Side-chain swaps in an antibody Fv against a Rhizobium DUF982 protein

The target was a DUF982 domain-containing protein from an unclassified Rhizobium, and the sequence used may be one domain of it.

Target sequence: MTDILWTKPVKVATGRGYRVVAGPSQALDCLENWQGGKGRFYSHARDICRSALAAPEKAGKAREAFVAAHLDAAIPFA

Starting heavy and light variable domains: VH: QVQLQQSRAELARPGASVKMSCKASGYTFTDYSYQWVKQRPGQALEWIGYILGYNGDTKNNQKFKDKATLTADKSSSTAYMQLSSLTSDDSAVYYCARGINRYNYWGQGTTLTVSS VL: DIVLTQSPAILSVTPGDSVSLSCRASQSVIDNLHWYQQRSHESPRLLITYATILQSGIPSRFSGNGSGTDFTLNINSVETEDFGMYFCQQSLSLPRTFGGGTKLEIK

Co-folded model of the target and the binder:
């Protein structure tokens, strides 16, 4: 079984650069190691990314929620 | 303070089953994913599968599909792995580790010996 | 399955030497490559995550580089506590896979 991947990855800030977040499992890795505030957007991103591990049709919503969590936490992304 | 405490060493006969545990402490169990990894002496680590602490969903290596069953108990903050139809090839150290992609915390390992 | 090939299998060095360990993936893992240390009779310990990011609490003599298929773990000025096994692991694809390891041993 292959991990579900986004057609357009998200680059998220690290200390001195960016790392590539290629899909819901990599997004959950970011959320498991989250440095920002854990508010409503964080919780929603986590829930959707978990669901998308078993449901490829949710991959797009997972990406949107992950980006929204970064916007809410003011964590740079590209 | 983050700890994964694994169950004690097991000695089993061929054909038997064993169930190992991995108890989490120092954090919220349901926030993380738990990996199971096999290591025979002098050999590479083999990924068995993972289980989500949140809901018990699993991803399993097809190589271990009929060998290993992963479960979790939220109330005890414990992940489990059951190995069935044991053979000598199952003799190894088994690790649990926390994390969906990077494994930043590991249990101490459970040694399984399968002997006639 | 993505095969991770580590080389060399064994490195014999004297404390103070600097070394580089190689991990090559059979297909691109982007930056989803992690490095672990395992001393004799111990559990693995994460050193480097996502190819280049040093794990908290790991000495700065460890560093990682690479992307795609070719990755390197560097140990600048090896210390006696560094001897043991080193593994790479990929997290881009299922099944997750590990390299065969490099044994770092005292000369």
């Amino acid at each position: 079984m292959t991990d579900i991947l986004w057609t357009k990855p998200v680059k998220v800030a690290t200390g001195r650069g960016y790392r590539v977040v290629a899909g819901p499992s990599q997004a959950l890795d970011c959320l498991e190691n989250w440095q920002g505030g854990k508010g409503r957007f964080y919780s929603h991103a986590r829930d959707i990314c978990r669901s998308a591990l078993a449901a490829p049709e949710k991959a797009g919503k997972a990406r949107e929620a992950f980006v929204a969590a970064h916007l809410d936490a003011a964590i740079p992304f590209a | 303070q983050v700890q994964l405490q694994q169950s004690r060493a097991e000695l089993a006969r061929p054909g038997a089953s064993v169930k190992m545990s991995c108890k989490a402490s120092g954090y919220t169990f349901t926030d993380y994913s738990y990996q199971w990894v096999k290591q025979r002496p002098g050999q590479a680590l083999e990924w068995i599968g993972y289980i989500l602490g949140y809901n018990g969903d699993t991803k399993n290596n097809q190589k271990f599909k009929d060998k290993a069953t992963l479960t979790a108990d939220k109330s005890s903050s414990t992940a489990y792995m059951q190995l069935s139809s044991l053979t000598s090839d199952d003799s190894a150290v088994y690790y649990c580790a926390r994390g969906i992609n990077r494994y930043n915390y590991w249990g101490q390992g459970t040694t399984l010996t399968v002997s006639s | 399955d993505i095969v991770l090939t580590q080389s060399p299998a064994i490195l014999s060095v004297t404390p103070g030497d600097s070394v580089s360990l190689s991990c090559r993936a059979s297909q691109s893992v982007i930056d989803n490559l992690h490095w672990y240390q395992q001393r004799s009779h111990e559990s693995p310990r994460l050193l480097i995550t996502y190819a280049t990011i040093l794990q908290s609490g790991i000495p700065s003599r460890f560093s990682g580089n690479g992307s795609g298929t070719d990755f390197t773990l560097n140990i600048n000025s090896v210390e006696t506590e560094d001897f043991g096994m080193y593994f790479c692991q990929q997290s881009l694809s299922l099944p997750r896979t590990f390299g065969g390891g490099t044994k770092l041993e005292i000369k």

The site spanned the target's N-terminal loop, a strand bearing Arg19 and Val20, and helical surfaces from Ser25 to Asn33 and from Arg46 to Leu53. Antibody residues are marked heavy or light and numbered sequentially along each chain; unmarked residues are the target's.

Every structure and binding effect described here was computed, not measured. Each variant was built from, and compared with, the best design so far, called the reference.

1. Taken together, heavy S33R/light S91T appeared in the predictions to strongly disfavor binding. Heavy Ser33, in CDR-H1, had hydrogen-bonded to Glu32 through both backbone and side chain. Arginine formed no salt bridge in its place and only grazed Leu53, perhaps being too long for the space. Light Thr91 lost the serine's backbone bond to Gln26, so either swap could have contributed. Neither was kept.

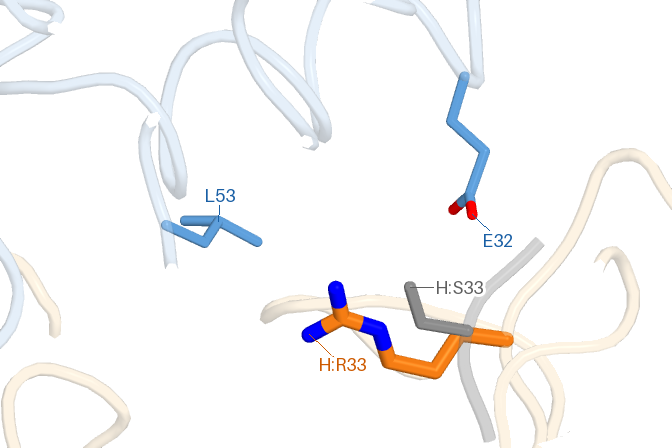
Heavy S33R is shown near Glu32 and Leu53, with the old side chain gray, the new one orange and target residues blue. Dashes in these pictures mark polar contacts in a single prediction; the description keeps to bonds found in a majority of the models.

2. Against the target, heavy Y32S/S33G made for a worse predicted binder. The ring of heavy Tyr32 had rested against Glu32, which serine hardly reached, and glycine at heavy 33 made no lasting contact. Heavy Ile100 also lost its hold on Glu32. A new salt bridge from heavy Arg98 to that glutamate apparently did not compensate, and the pair was dropped.

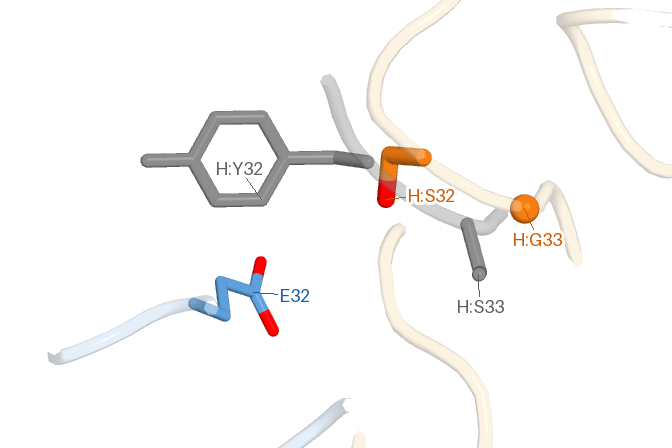
Heavy Y32S/S33G is shown beside Glu32.

3. If heavy Y32G/light R96S was made, the antibody was expected to bind far worse. The variant could not be placed reliably on the target. It removed both the ring beside Glu32 and the CDR-L3 arginine that paired with Asp3, and their separate costs could not be resolved. The starting design remained the reference.

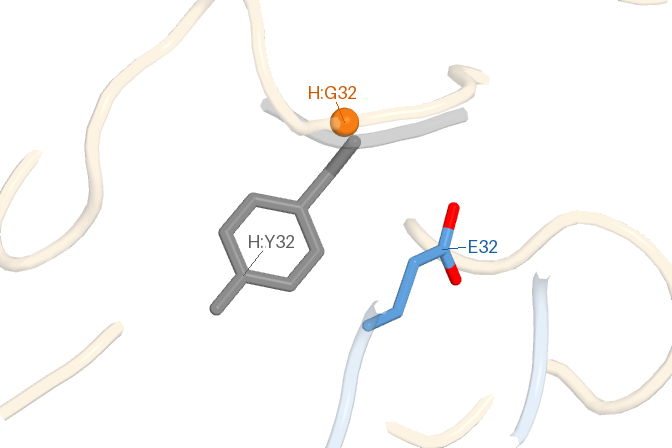
Heavy Y32G is shown beside Glu32.

4. Carrying light I30V/Y50D, the antibody was impaired in predicted binding. The shorter valine lost the isoleucine's contact with Val20. Light Tyr50, in CDR-L2, had touched and hydrogen-bonded to both Arg19 and Asp29. Aspartate formed a salt bridge with Arg19 but also lay near Asp29, where repulsion may have offset the gain. Both swaps were discarded.

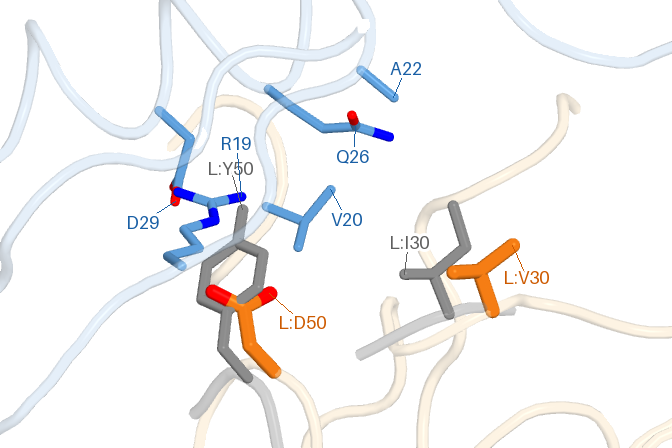
Light I30V/Y50D is shown with Arg19, Val20 and Asp29.

5. The light Y50S variant was predicted to bind more strongly than the reference. Serine kept the hydrogen bond and contact with Arg19 but withdrew from Asp29, against which heavy Arg102 now settled. A small, neutral side chain plausibly made room without adding the charge that aspartate had brought. This variant became the reference.

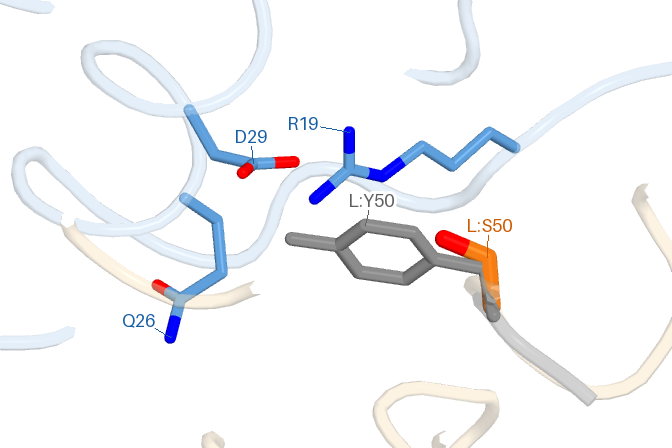
Light Y50S is shown with Arg19, Gln26 and Asp29.

6. Taken on its own, heavy G99N appeared to strongly disfavor binding in the model. Heavy Gly99, in CDR-H3, had only brushed Glu32, yet the variant had no dependable docked structure and was rejected. Glycine fits tight spaces and permits unusual backbone angles, either of which this loop may have needed.

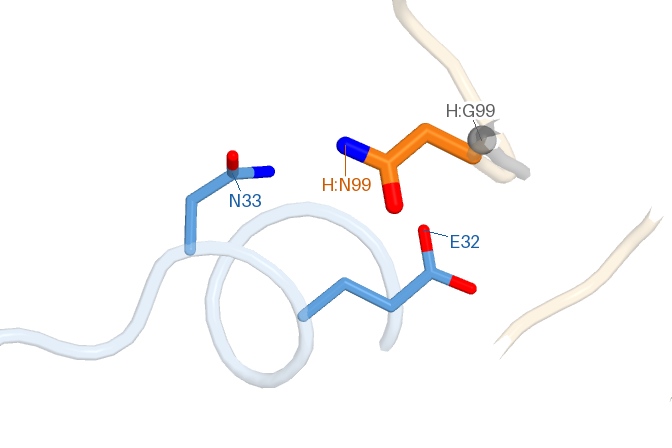
Heavy G99N, laid onto the earlier design's pose, is shown near Glu32 and Asn33.

7. Against the target, light D31T/L94T made for a better predicted binder. Light Thr31 gave up the aspartate's hydrogen bond to the Val20 backbone. Light Leu94 had lain against Met1 and Asp3, whereas threonine made a backbone-to-backbone bond with Met1. Light Asn32, Ile53 and Leu92 gained contact with Gln26, Arg19 and Thr2, respectively, although others were lost, including that of light Ile30 with Val20. A closer fit to the N-terminus may have helped, but neither swap was tested alone. Both were carried forward.

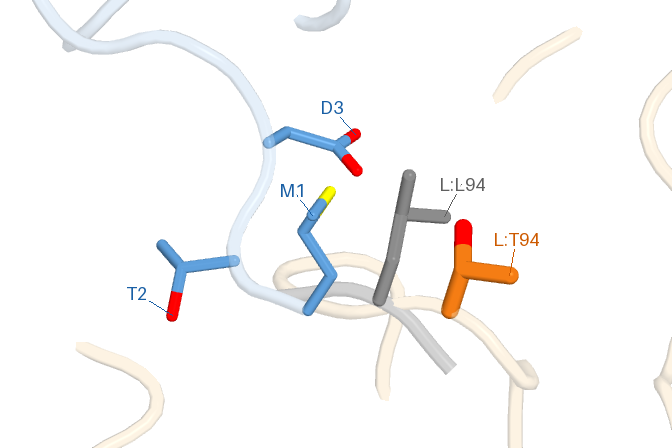
Light L94T is shown with Met1, Thr2 and Asp3.

8. If heavy G99Y/light N32A was made, the antibody was expected to bind far worse. No credible complex emerged. Alanine could not supply the hydrogen bond from light Asn32 to Gln26, and tyrosine put a large ring where asparagine alone had already been costly. The glycine swap was therefore the likelier cause, and the reference stood.

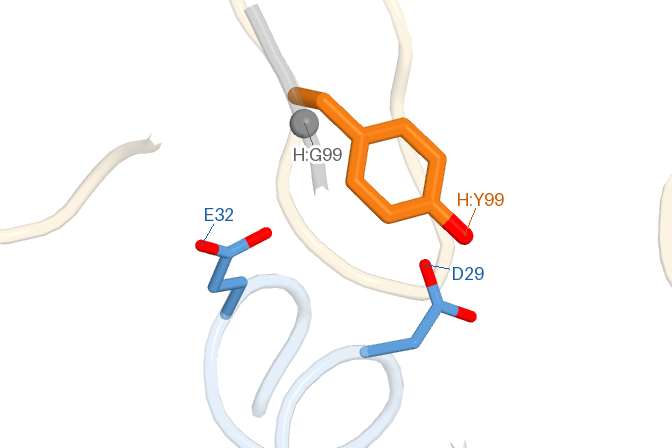
Heavy G99Y, laid onto the earlier design's pose, is shown near Asp29 and Glu32.

9. Carrying heavy L52I/light N32R, the antibody was severely impaired in predicted binding. Its position on the target was uncertain. Isoleucine changed the branching of a CDR-H2 side chain that had leaned on Leu53, while arginine brought length and charge next to Gln26. Either might have spoiled the fit, and neither was retained.

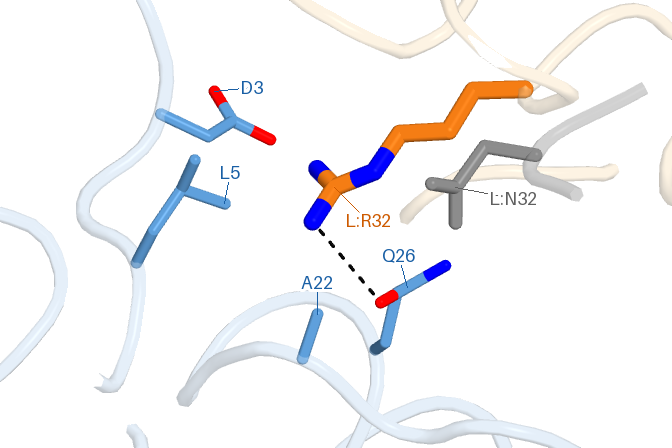
Light N32R is shown with Asp3, Leu5, Ala22 and Gln26.

10. The heavy I100V/light S93Q variant was predicted to bind much more weakly than the reference. Valine still touched Leu28, Asp29 and Glu32, but the backbone bond from heavy 100 to Glu32 disappeared, and heavy Asn101 changed partners. Light Gln93 touched Thr2 without the serine's hydrogen bond. Losing one methyl group may have reseated CDR-H3, though the swaps were not separated. The pair was set aside.

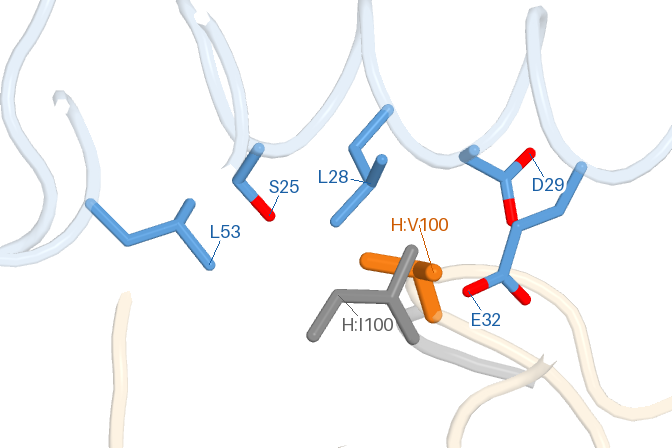
Heavy I100V is shown with Leu28, Asp29 and Glu32.

11. Taken together, heavy R102N/light S93I appeared in the predictions to strongly disfavor binding. Heavy Arg102, despite lying near the like-charged Arg19, had formed a salt bridge with Asp29 and touched Asn33. Asparagine kept only a hydrogen bond to Asp29, and heavy Ile100 slipped off Glu32. Light Ile93 lost the bond to Thr2. The missing charge pair was a plausible cause, and the reference was unchanged.

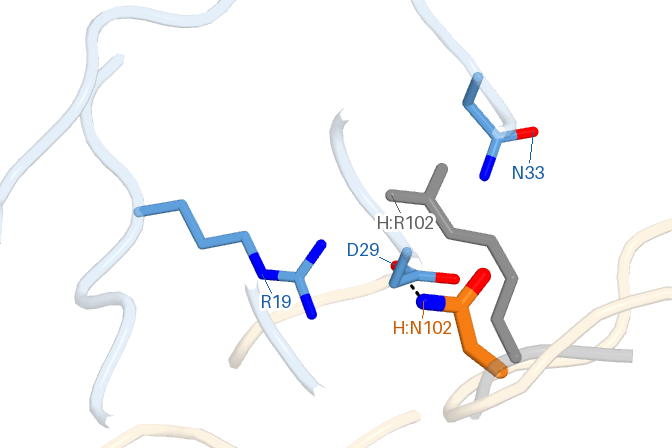
Heavy R102N is shown with Arg19, Asp29 and Asn33.

12. Against the target, heavy Y54F/N101Y made for a much worse predicted binder. Phenylalanine preserved the contact of heavy Tyr54 with Arg50. Tyrosine at heavy 101, however, lay against Gln26 and Asp29 without the asparagine's hydrogen bonding to Ser25, and heavy Arg102 lost its backbone bond to Asp29. This pointed to the bulkier CDR-H3 residue without isolating it. Neither swap was adopted.

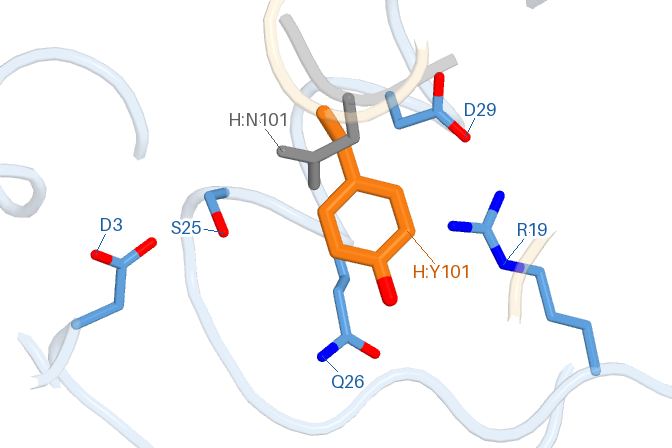
Heavy N101Y is shown with Ser25, Gln26 and Asp29.

13. If heavy G53A/light N32S was made, the antibody was expected to bind better. Heavy 53 had no persistent target contact before or after, and light Ser32 only skimmed Gln26, to which asparagine had hydrogen-bonded. The contacts did not explain the gain, though they suggested that this bond was dispensable. Both swaps entered the reference.

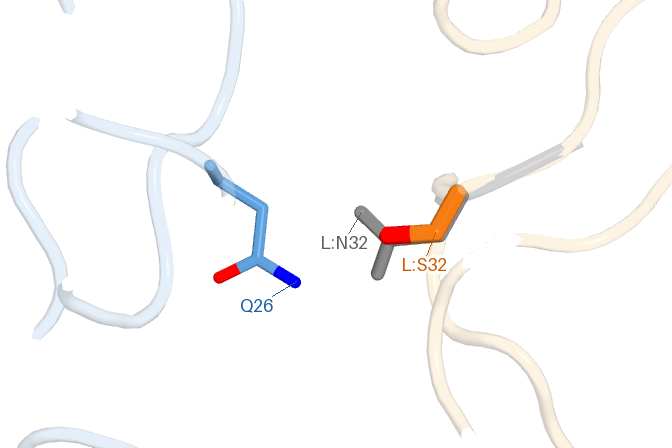
Light N32S is shown beside Gln26.

14. Carrying heavy N101Y/light S50W, the antibody was greatly impaired in predicted binding. The variant found no reliable placement and was dropped. Large rings had replaced small hydrogen-bonding groups at the Ser25 backbone and at Arg19. Crowding was a reasonable inference, since tyrosine at heavy 101 had already featured in a poor variant and light 50 had benefited from shrinking.

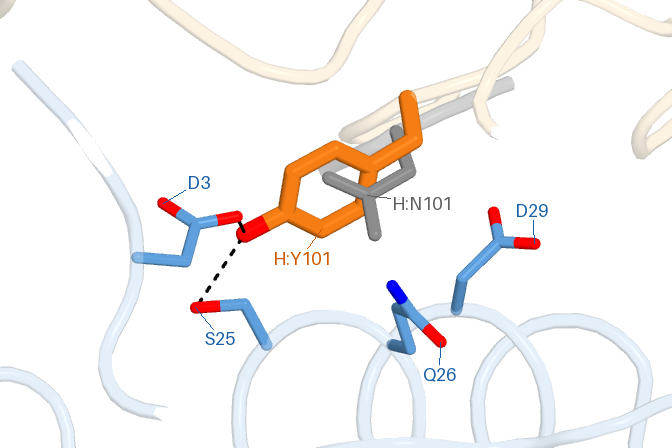
Heavy N101Y is shown with Asp3, Ser25, Gln26 and Asp29.

15. The light S93F variant was predicted to bind on par with the reference. Phenylalanine exchanged the hydrogen bond to Thr2 for contact with Met1 and Thr2, while light Leu92 lost touch with Thr2. This tolerance suggested that the heavy swaps had done most of the harm in variants 10 and 11. Serine was retained.

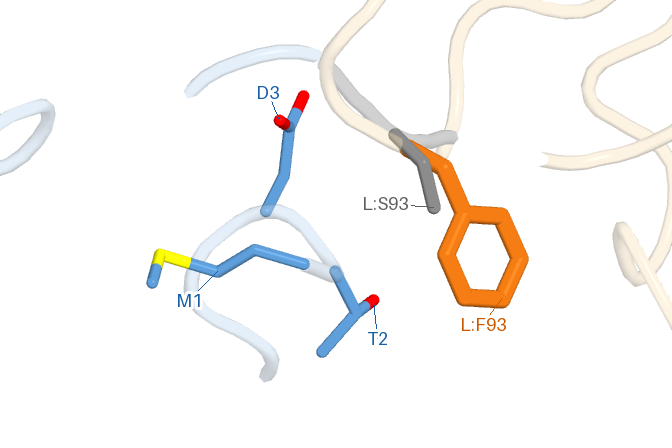
Light S93F is shown with Met1, Thr2 and Asp3.

16. Taken on its own, light R96K appeared to disfavor binding in the model. Lysine kept the positive charge but not the salt bridge to Asp3, and the backbone bonds from light Leu92 to Asp3 and light Thr94 to Met1 also vanished. Arginine's longer reach and broad guanidinium group probably held the N-terminus against CDR-L3. It stayed in place.

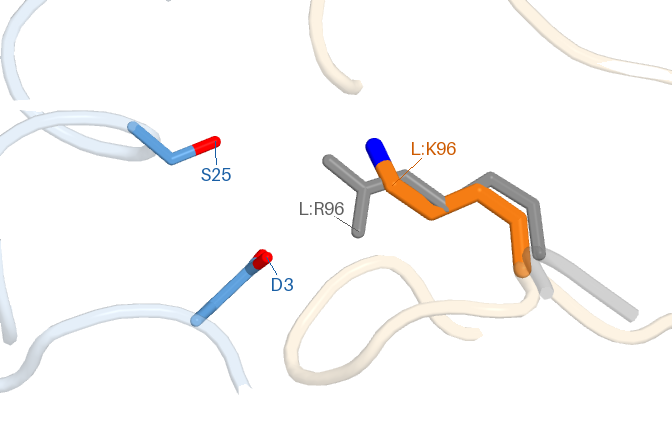
Light R96K is shown with Asp3 and Ser25.

17. Against the target, heavy Y32H/light L92H made for a far worse predicted binder. Both histidines preserved the earlier contacts, heavy 32 with Glu32 and light 92 with Thr2 and the Asp3 backbone. Elsewhere, heavy Arg102 loosened from Asp29 and Asn33, and light Ser50 from Arg19. The local contacts left so large a decline unexplained, and the pair was rejected.

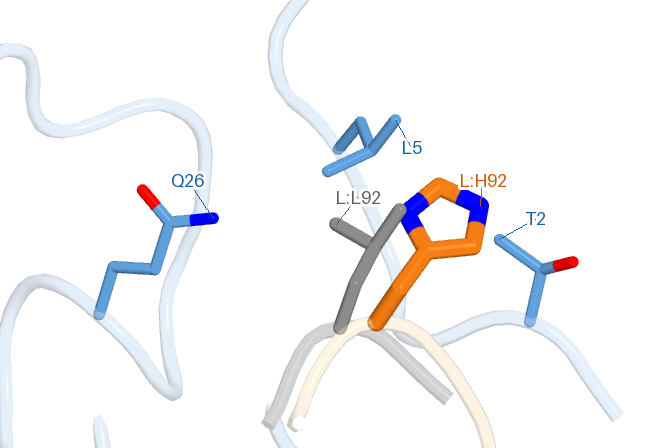
Light L92H is shown with Thr2, Leu5 and Gln26.

The best design was variant 13, which combined heavy G53A with light D31T/N32S/Y50S/L94T. It was predicted to bind far better than the starting antibody, and its interface was modelled with confidence.

Final sequences: VH: QVQLQQSRAELARPGASVKMSCKASGYTFTDYSYQWVKQRPGQALEWIGYILAYNGDTKNNQKFKDKATLTADKSSSTAYMQLSSLTSDDSAVYYCARGINRYNYWGQGTTLTVSS VL: DIVLTQSPAILSVTPGDSVSLSCRASQSVITSLHWYQQRSHESPRLLITSATILQSGIPSRFSGNGSGTDFTLNINSVETEDFGMYFCQQSLSTPRTFGGGTKLEIK

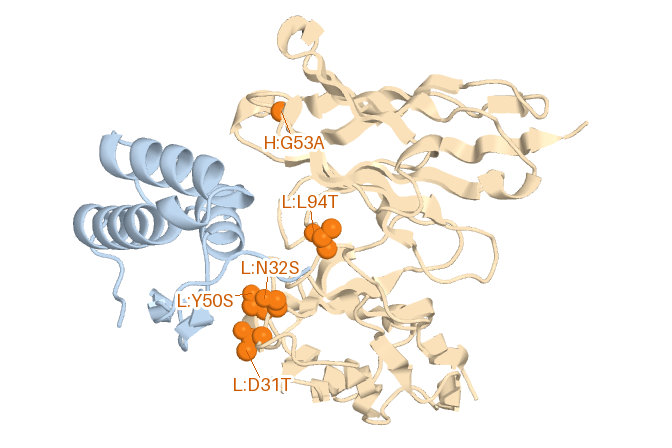
The final complex is shown with the target pale blue, the antibody pale orange and the changed side chains as orange spheres.

For this target, the predictions favored a heavy chain fitted closely to the helix bearing Asp29 and Glu32. Heavy Tyr32 and Ser33 supplied a ring and a small hydrogen-bonding group for Glu32. In CDR-H3, heavy Gly99 was followed by hydrophobic Ile100 over Leu28, compact polar Asn101 at Ser25, and positive Arg102 at Asp29. Of these, only the glycine was tested by a single swap. Heavy Asp31, Leu52 and Tyr54 completed the surface with a salt bridge to Arg46 and contact with Leu53 and Arg50.

In the light chain, the predictions favored a small, neutral residue at 50 facing Arg19, arginine at 96 for Asp3, and backbone bonding from 92 and 94 to the N-terminus. Threonines at light 31 and 94 and serine at light 32 came in through paired swaps, while light 93 accepted serine or phenylalanine. The changes to avoid were a side chain at heavy 99, lysine at light 96 and, less certainly, bulk at heavy 33 or 101, an acid or large ring at light 50, and any swap that loosened the hold on Glu32.